Engineer: A helix tyrosine surrounded by antibody loops marks this site on the DUF3175 domain-containing protein from Pseudomonadota.

The target is: MFSKDDPKEIARSLKRSAEQSKRRKGTPLQSAMSMLTFYVNRAGDNLSASRRKTLEQAKDELRALFDQG

The starting antibody Fv is: VH: EVQLVESGGGLVQPGGSLRLSCAASGFTPDVGFTHWVRQAPGKGLEWVASIIAILYIIYYADSVKGRFTISADTSKNTAYLQMNSLRAEDTAVYYCARDDGPGDDPGDENISYWGQGTLVTVSS VL: DIQMTQSPSSLSASVGDRVTITCRASQSIDNYFAWYQQKPGKAPKLLIYSASNLYSGVPSRFSGSRSGTDFTLTISSLQPEDFATYYCQQMLGSNYTFGQGTKVEIK

Computed backbone of the complex, before any changes:
């Protein structure tokens, strides 16, 4: 599976990016979830149904990663 | 140190193709908010395309849709712009640009890092 | 699509003058907005992000503000190195539109 098509890998990458960010002031989860939600919604019809499903699943994976750690 | 280096520009005939590259160094590989912005000689800035590589979400300007393809290889920290069916009005300096990671919300997005540009000339 | 209308297209001012450049969005964009400076032959340089936040290393004579869909870049005391073209950009819509630019010439 290509990493861009794996919701768990997407969530891991978002978590890592938010945790490493020097511009973030709030929690890493808030930053990562806000970014994912905003850009998925803004993309609208520019996303394939498959890509949208993957990114929506990544939201759940992201929450799970922060709950575990 | 943070650095963006564009390459792949040159002279091409109308209808031709070019592939531009934007190699990034000093960035975290996964924070791929990469933009292509062009500037025709003596003209203003025109946004061309963006890729949010971590999400693989892609946007194009209407003027290039169907002709240009943006992509990224996060393992190489490099973004690409494949330009097909080139026209005279595509003649410009092409800049790649990035921010340095996510903020608290998308309003904190900034395009703070810019390359020096690569010239594309489309002429008969 | 969100369009940005920038004014004036050009202006001439003296060193020490207060200079104001405006940009109007065709619809509400909240603070998803930036100002850039570009000198001839150089890449653009970020000045202001999120409408009013001064980017690191930018002189404090630069400031940005928003009133509704109107955005303003102010240079409180123009310096010789501020001779440049200034661009606004919206960052809410998927088309990341720039204004057409304002060329600032020093008398």
């Amino acid at each position: 599976m290509f990493s861009k098509d794996d919701p768990k890998e997407i969530a891991r990458s978002l978590k890592r990016s938010a945790e490493q960010s020097k511009r973030r002031k709030g929690t890493p989860l808030q930053s990562a979830m806000s970014m994912l939600t905003f850009y998925v919604n803004r993309a609208g019809d520019n996303l394939s149904a498959s890509r949208r499903k993957t990114l929506e699943q990544a939201k759940d994976e992201l929450r799970a990663l922060f709950d575990q750690g | 140190e943070v650095q963006l280096v564009e390459s792949g520009g040159g002279l091409v005939q109308p209808g031709g193709s070019l592939r531009l590259s934007c190699a990034a160094s000093g960035f975290t590989p996964d924070v791929g908010f990469t933009h292509w912005v062009r500037q025709a000689p003596g003209k203003g800035l025109e946004w061309v395309a963006s890729i949010i590589a971590i999400l693989y979400i892609i946007y194009y300007a209407d003027s290039v849709k169907g002709r240009f393809t943006i992509s990224a290889d996060t393992s190489k920290n490099t973004a690409y712009l494949q330009m097909n069916s080139l026209r005279a009005e595509d003649t410009a300096v092409y800049y790649c640009a990035r921010d340095d990671g996510p903020g608290d919300d998308p309003g904190d997005e900034n395009i703070s890092y810019w390359g020096q540009g690569t010239l594309v000339t489309v002429s008969s | 699509d969100i369009q940005m209308t920038q004014s004036p297209s050009s202006l001439s001012a003296s060193v020490g003058d207060r200079v104001t450049i405006t940009c109007r969005a065709s619809q509400s964009i909240d603070n998803y907005f930036a100002w850039y400076q570009q000198k001839p032959g150089k890449a653009p340089k970020l000045l202001i992000y999120s409408a009013s936040n001064l980017y690191s290393g930018v002189p404090s004579r630069f400031s940005g503000s928003r009133s509704g869909t109107d955005f303003t870049l102010t240079i409180s005391s123009l310096q010789p190195e501020d001779f440049a073209t200034y661009y606004c950009q919206q960052m809410l819509g998927s088309n990341y539109t720039f204004g057409q630019g304002t060329k600032v010439e020093i008398k």

How do they meet?

Analyst: That tyrosine, target Y39, touches all three heavy-chain loops. CDR-H2 also covers a nonpolar patch around target L14, L36 and L55, the acidic CDR-H3 faces target R23 to K25, and CDR-L3 hydrogen-bonds to target R42. Numbering is sequential along each chain. Every structure here is computed, and every outcome comes from a prediction of the interface, with nothing measured.

Engineer: What comes of heavy-chain Y56F and Y59R in CDR-H2, with light-chain Y32L in CDR-L1?

Analyst: The variant ranks worse. Heavy-chain Y59 hydrogen-bonds to target R42 and the Y39 backbone, whereas arginine loses those bonds and puts a positive charge beside R42, a plausible penalty. Heavy-chain F56 keeps target K4 and adds R51, while light-chain L32 loses target F38.

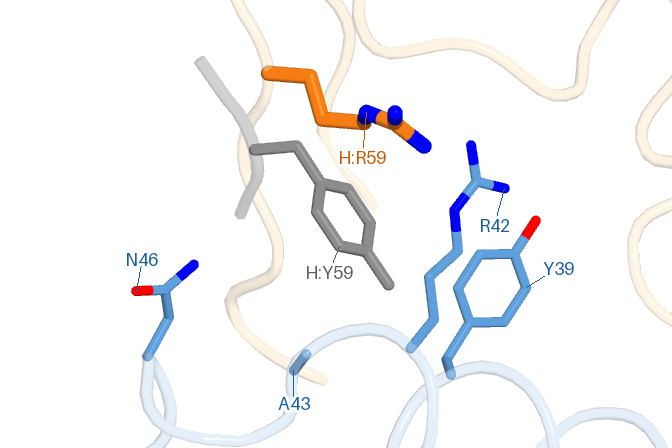
Heavy-chain Y59R near target Y39, R42 and A43, with the old side chain gray, the new one orange and target residues blue. The close-ups each come from a single predicted structure, whose polar contacts are dashed; a bond that most other predictions lack is treated as absent in the text.

Engineer: And light-chain Y32L alone?

Analyst: Predicted binding is essentially unchanged. Here leucine rests against target F38 as the tyrosine does, so the ring seems dispensable. That points toward the heavy-chain replacements as the trouble in the previous variant. The starting design remains the baseline.

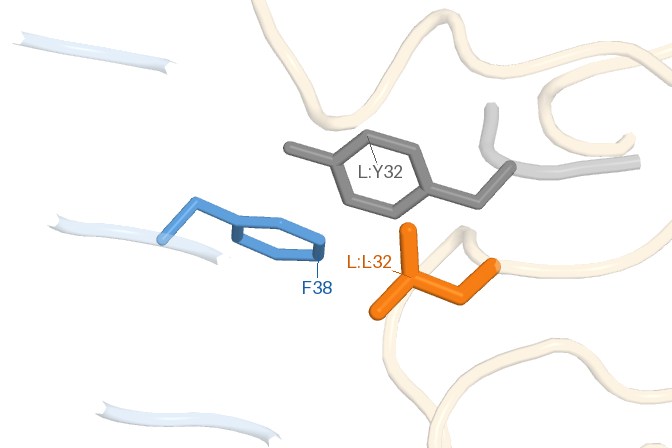
Light-chain Y32L beside target F38.

Engineer: What about heavy-chain V31F in CDR-H1?

Analyst: It comes out ahead in the prediction and becomes the baseline. Valine touches the polar target S17, while phenylalanine reaches L14, M35 and Y39. Heavy-chain F33 gives up target M35, but the larger side chain may cover this nonpolar surface better.

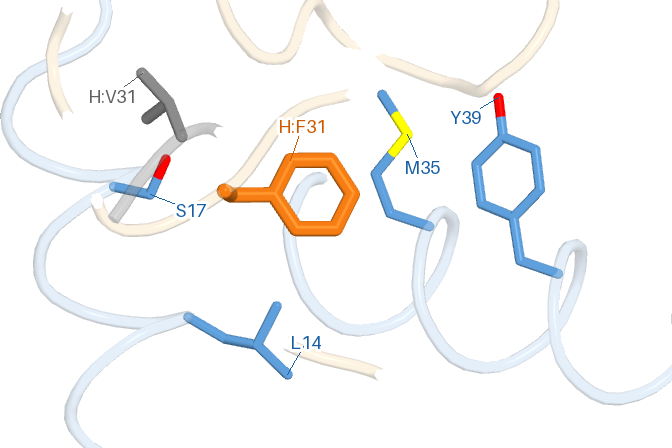
Heavy-chain V31F among target L14, S17, M35 and Y39.

Engineer: Then how does heavy-chain F31D with Y56G fare?

Analyst: The pair is predicted to be neutral, so F31 stays. Aspartate only grazes target S17, and glycine gives up the packing against target K4. Heavy-chain F33 regains target M35, which may compensate, but the contacts do not fully explain the tolerance. Neither replaced ring appears essential.

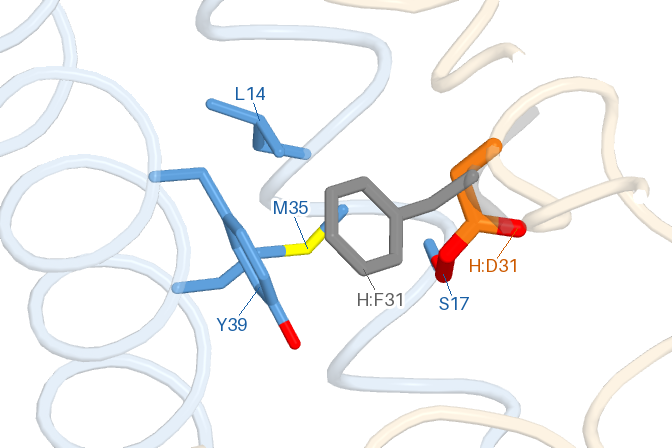
Heavy-chain F31D with target L14, S17, M35 and Y39.

Engineer: What does heavy-chain N110H do in CDR-H3?

Analyst: It ranks about the same and is not kept. Histidine lies against target R23, which asparagine hardly reaches. Elsewhere, heavy-chain E109 gains a salt bridge to target R42 while heavy-chain D30 loses its bridge to target R16, so the changes may cancel.

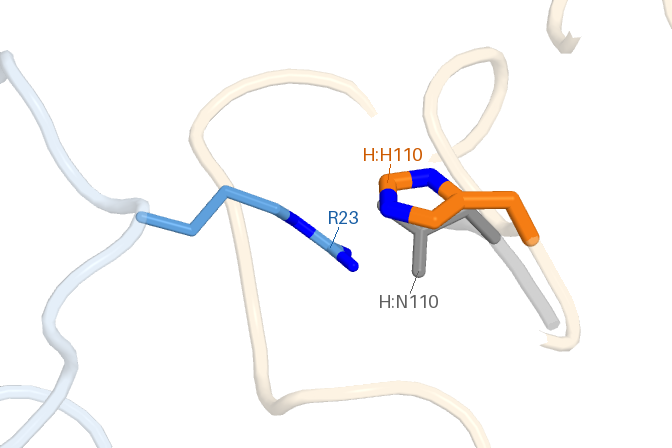
Heavy-chain N110H beside target R23.

Engineer: How about heavy-chain L55E in CDR-H2 with D104H in CDR-H3?

Analyst: Predicted binding is sharply reduced, and the complex cannot be placed reliably. In the baseline, heavy-chain L55 nestles among target L14, L36 and L55, and heavy-chain D104 hydrogen-bonds to the backbone of target K25 and G26. Burying a charge among leucines is usually costly, though either replacement could contribute.

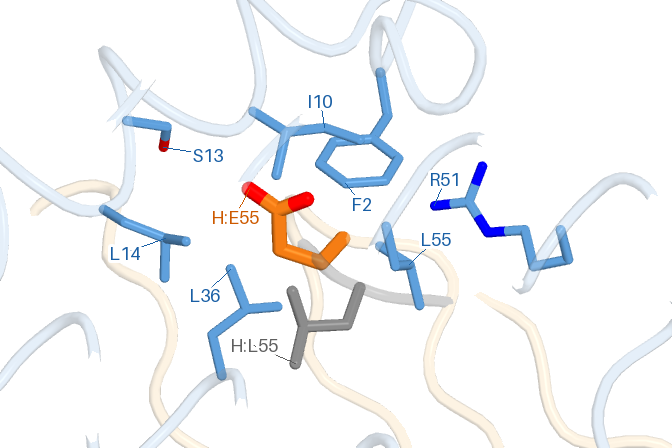
Heavy-chain L55E laid onto the baseline pose, near target L14, L36 and L55.

Engineer: What happens with heavy-chain I52H in CDR-H2, plus D105F and G107P in CDR-H3?

Analyst: The modelled interface improves, and all three enter the baseline. Heavy-chain F105 packs against target S34 and F38, where aspartate only skims the helix. Proline also reaches F38, while glycine has no lasting contact. Histidine loses the isoleucine's contact with target Y39. Covering F38 may help, but no replacement can be credited separately.

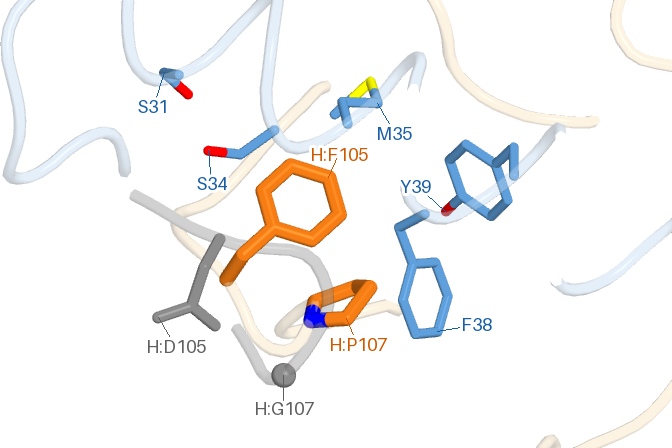
Heavy-chain D105F and G107P near target S34, M35 and F38.

Engineer: And heavy-chain L55W with light-chain G93Q in CDR-L3?

Analyst: This variant ranks far worse, with no dependable binding pose. Tryptophan is hydrophobic but may be too large for the leucine's place among target L14, L36, Y39 and L55. Glutamine could also disturb the light-chain loop, where glycine brushes target R42.

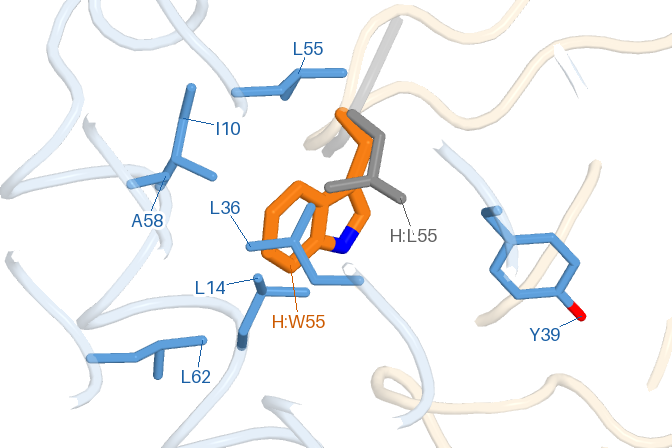
Heavy-chain L55W superimposed on the baseline pose, among target L14, L36, Y39 and L55.

Engineer: What of heavy-chain P29L in CDR-H1 and P102D in CDR-H3, with light-chain G93S?

Analyst: They come out level in the prediction, and the baseline stands. Heavy-chain D102 trades proline's contact with target M35 and backbone hydrogen bond to S21 for a salt bridge with R23, perhaps an even exchange. The other two positions go from marginal contacts to no steady ones.

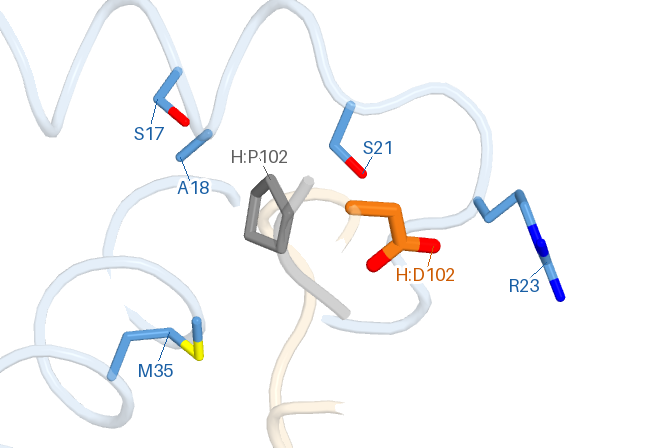
Heavy-chain P102D near target S21, R23 and M35.

Engineer: Suppose heavy-chain L55E is paired with D108N in CDR-H3?

Analyst: That is predicted to be strongly deleterious, and again no trustworthy pose emerges. Heavy-chain D108 bonds to target R23 through its backbone, which asparagine could in principle preserve. With L55E common to two such results, charge in the nonpolar patch is the likelier cause.

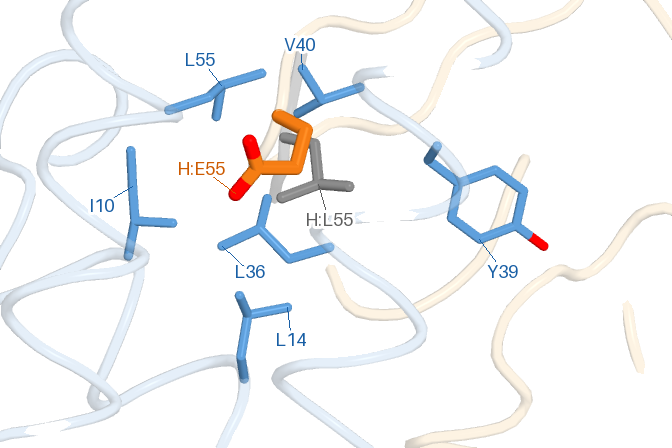
Heavy-chain L55E placed on the baseline pose, with target L14, L36, Y39 and L55.

Engineer: What does heavy-chain I54L in CDR-H2 give?

Analyst: It comes out behind in the prediction. Both isomers touch target S13 and L14, so the contacts do not explain it. Isoleucine's branching near the backbone may suit the loop better.

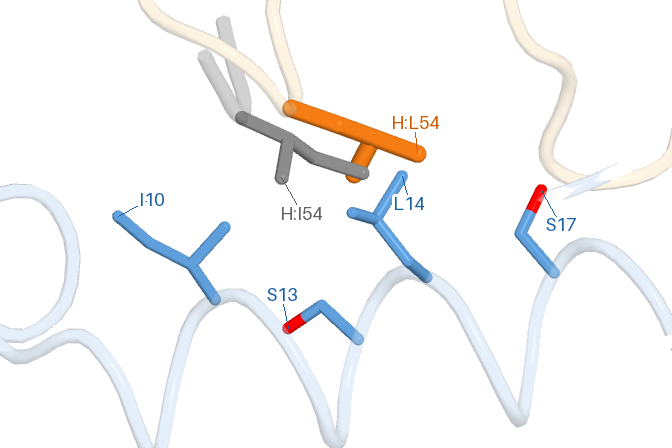
Heavy-chain I54L beside target S13 and L14.

Engineer: How do heavy-chain F105S and light-chain S94T, in CDR-L3, fare together?

Analyst: Predicted binding is improved, and both are carried forward. Serine lets go of target F38 and scarcely meets S34, while threonine, with its extra methyl, settles against target N46, previously only grazed. Heavy-chain I54 gains target F2, and heavy-chain D99 forms a salt bridge with target R23. The credit cannot be divided, but the ring at heavy-chain 105 appears unnecessary.

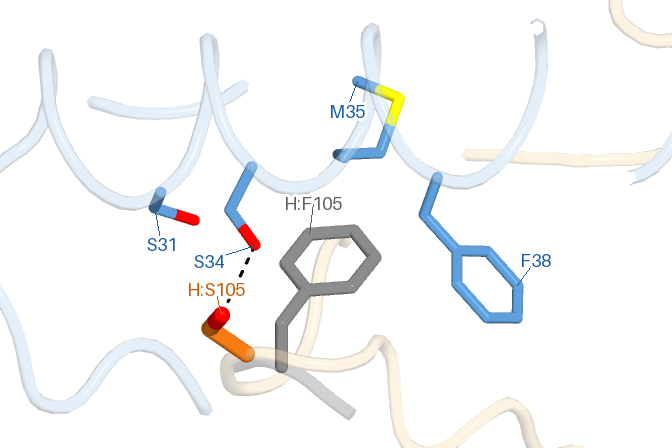
Heavy-chain F105S near target S34 and F38.

Engineer: And heavy-chain I57V in CDR-H2 with D104S?

Analyst: The modelled interface deteriorates badly. Isoleucine fits against target Y39, A43, L47 and L55, whereas the shorter valine loses Y39 and hardly reaches the rest. Serine still touches target K25 but lacks the aspartate's hydrogen bond to its backbone, and the charge that suits this basic loop. Either loss could matter.

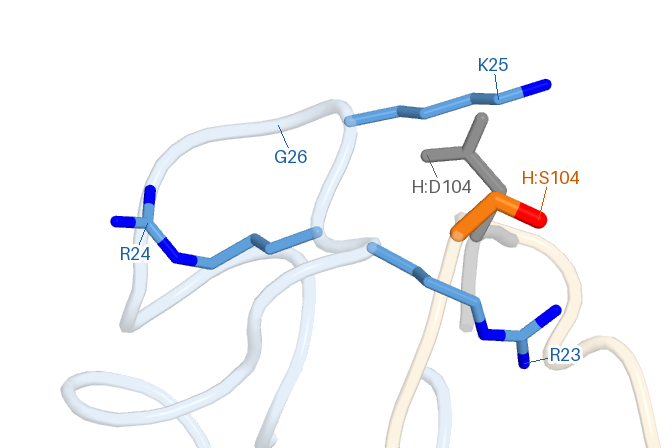
Heavy-chain D104S beside target R23, R24, K25 and G26.

Engineer: What about heavy-chain P107Q?

Analyst: It ranks better and becomes the baseline. Proline contacts target M35, F38 and Y39, yet glutamine has no steady partner, so the benefit is probably indirect, perhaps from a freer loop. Heavy-chain D30 regains its salt bridge with target R16, and heavy-chain Y59 its hydrogen bond to target R42, although other contacts are lost, including heavy-chain I54 with target L14.

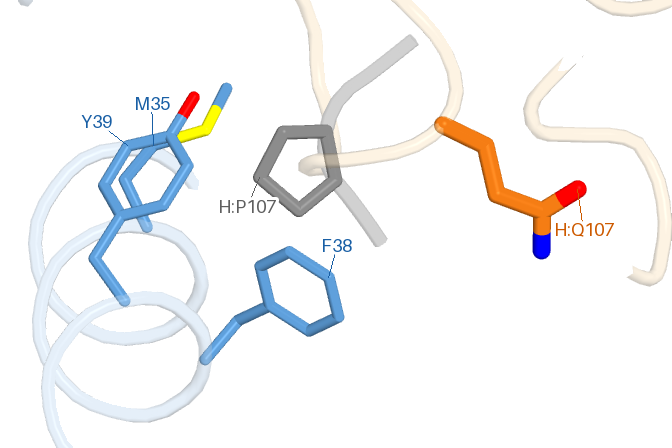
Heavy-chain P107Q near target M35, F38 and Y39.

Engineer: What follows from heavy-chain L55R with D100N in CDR-H3?

Analyst: The variant falls far behind in the prediction, leaving its placement uncertain. Arginine would bring charge and length into the leucine's nonpolar patch, while asparagine removes the charge that pairs heavy-chain D100 with target R23. Both are plausible costs.

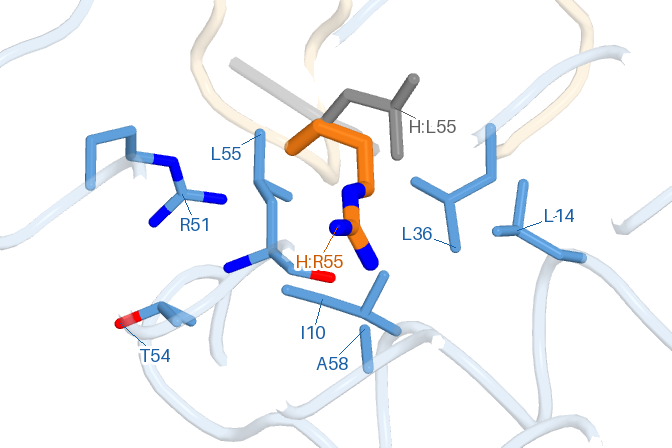
Heavy-chain L55R overlaid on the baseline pose, near target L14, L36, R51 and L55.

Engineer: How does heavy-chain Y59V fare?

Analyst: It is predicted to be deleterious. Valine keeps target N46 but loses the tyrosine's hydrogen bond to R42 and its packing against R42 and A43. As with Y59R, the missing ring and hydroxyl are a likely cause.

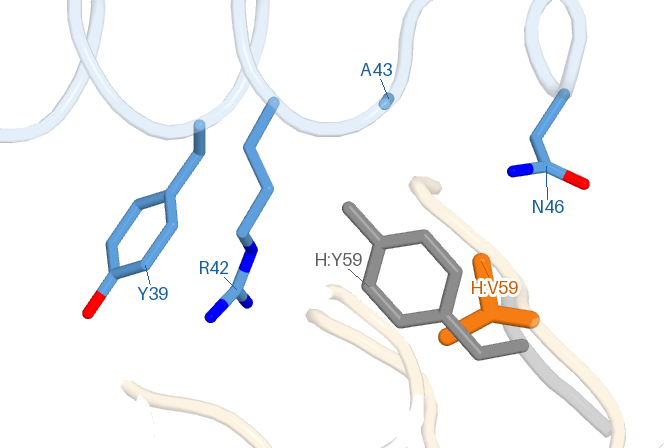
Heavy-chain Y59V near target R42, A43 and N46.

Engineer: And heavy-chain L55F with I57M?

Analyst: Predicted binding is greatly reduced. Phenylalanine keeps target L14, L36 and Y39 and the backbone bond to R51, but loses target L55. Methionine keeps target Y39 while losing target A43 and L55. Both replacements are hydrophobic, which suggests that shape matters here too.

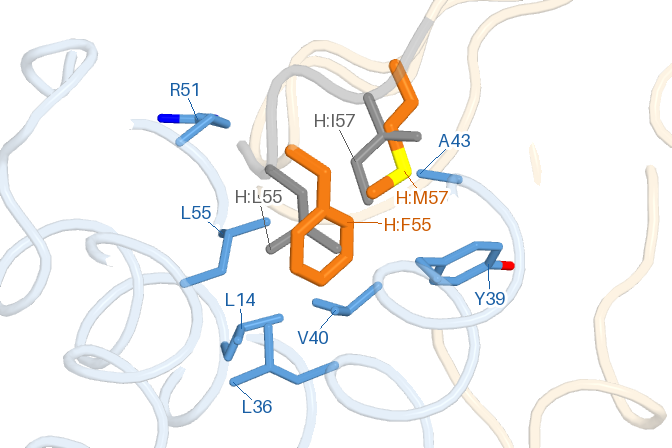
Heavy-chain L55F and I57M among target L14, L36, Y39, A43 and L55.

Engineer: What about heavy-chain P102D with E109L, both in CDR-H3?

Analyst: The modelled interface deteriorates. Aspartate leaves proline's contact with target S17 and hydrogen-bonds along S21 to R23, but heavy-chain D99 and G101 lose their bonds to target R23. Leucine touches target Y39 without glutamate's hydrogen bond. Since P102D appears in an earlier neutral variant, E109L is the likelier cause, though the backgrounds differ.

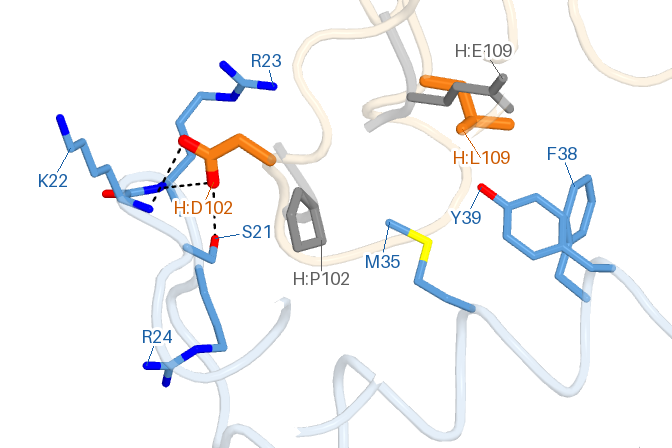
Heavy-chain P102D and E109L near target S21, K22, R23 and Y39.

Engineer: Which design is best overall?

Analyst: The one carrying heavy-chain V31F, I52H, D105S and G107Q with light-chain S94T, which ranks far better than the start in the prediction.

Its sequence is: VH: EVQLVESGGGLVQPGGSLRLSCAASGFTPDFGFTHWVRQAPGKGLEWVASIHAILYIIYYADSVKGRFTISADTSKNTAYLQMNSLRAEDTAVYYCARDDGPGDSPQDENISYWGQGTLVTVSS VL: DIQMTQSPSSLSASVGDRVTITCRASQSIDNYFAWYQQKPGKAPKLLIYSASNLYSGVPSRFSGSRSGTDFTLTISSLQPEDFATYYCQQMLGTNYTFGQGTKVEIK

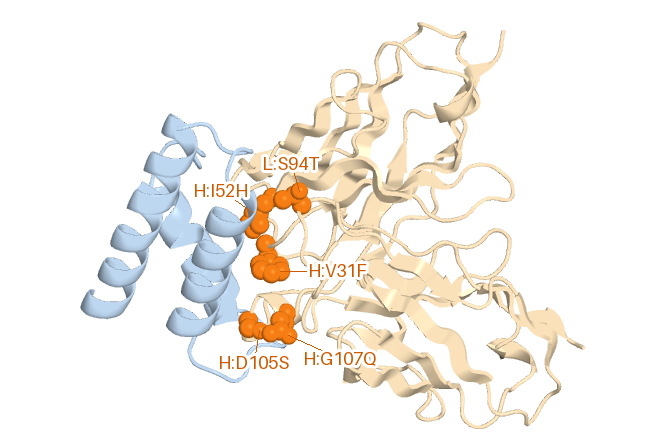
The final complex, with the target pale blue, the binder pale orange and side chains that differ from the start as orange spheres.

Engineer: So what does this target want from a binder?

Analyst: The predictions favor closely fitted aliphatic side chains in CDR-H2: heavy-chain I54 near target S13, and heavy-chain L55 and I57 against target Y39 and the neighboring leucines. They favor tyrosine at heavy-chain 59, holding target R42 together with CDR-L3. In CDR-H3, they support keeping heavy-chain D99, D100 and D104 facing the basic target loop and heavy-chain E109 bonded to target Y39, though none of these acids is changed alone.

Heavy-chain 105 and 107 do well with polar residues that make little contact. Heavy-chain 31 and light-chain 32 seem tolerant, and heavy-chain F31 has no steady contact in the final model.

The predictions argue against charge or extra bulk at heavy-chain 55 and reshaping at 57, both inferred from paired replacements, and against leucine at heavy-chain 54 or a short or positive side chain at heavy-chain 59 beside target R42.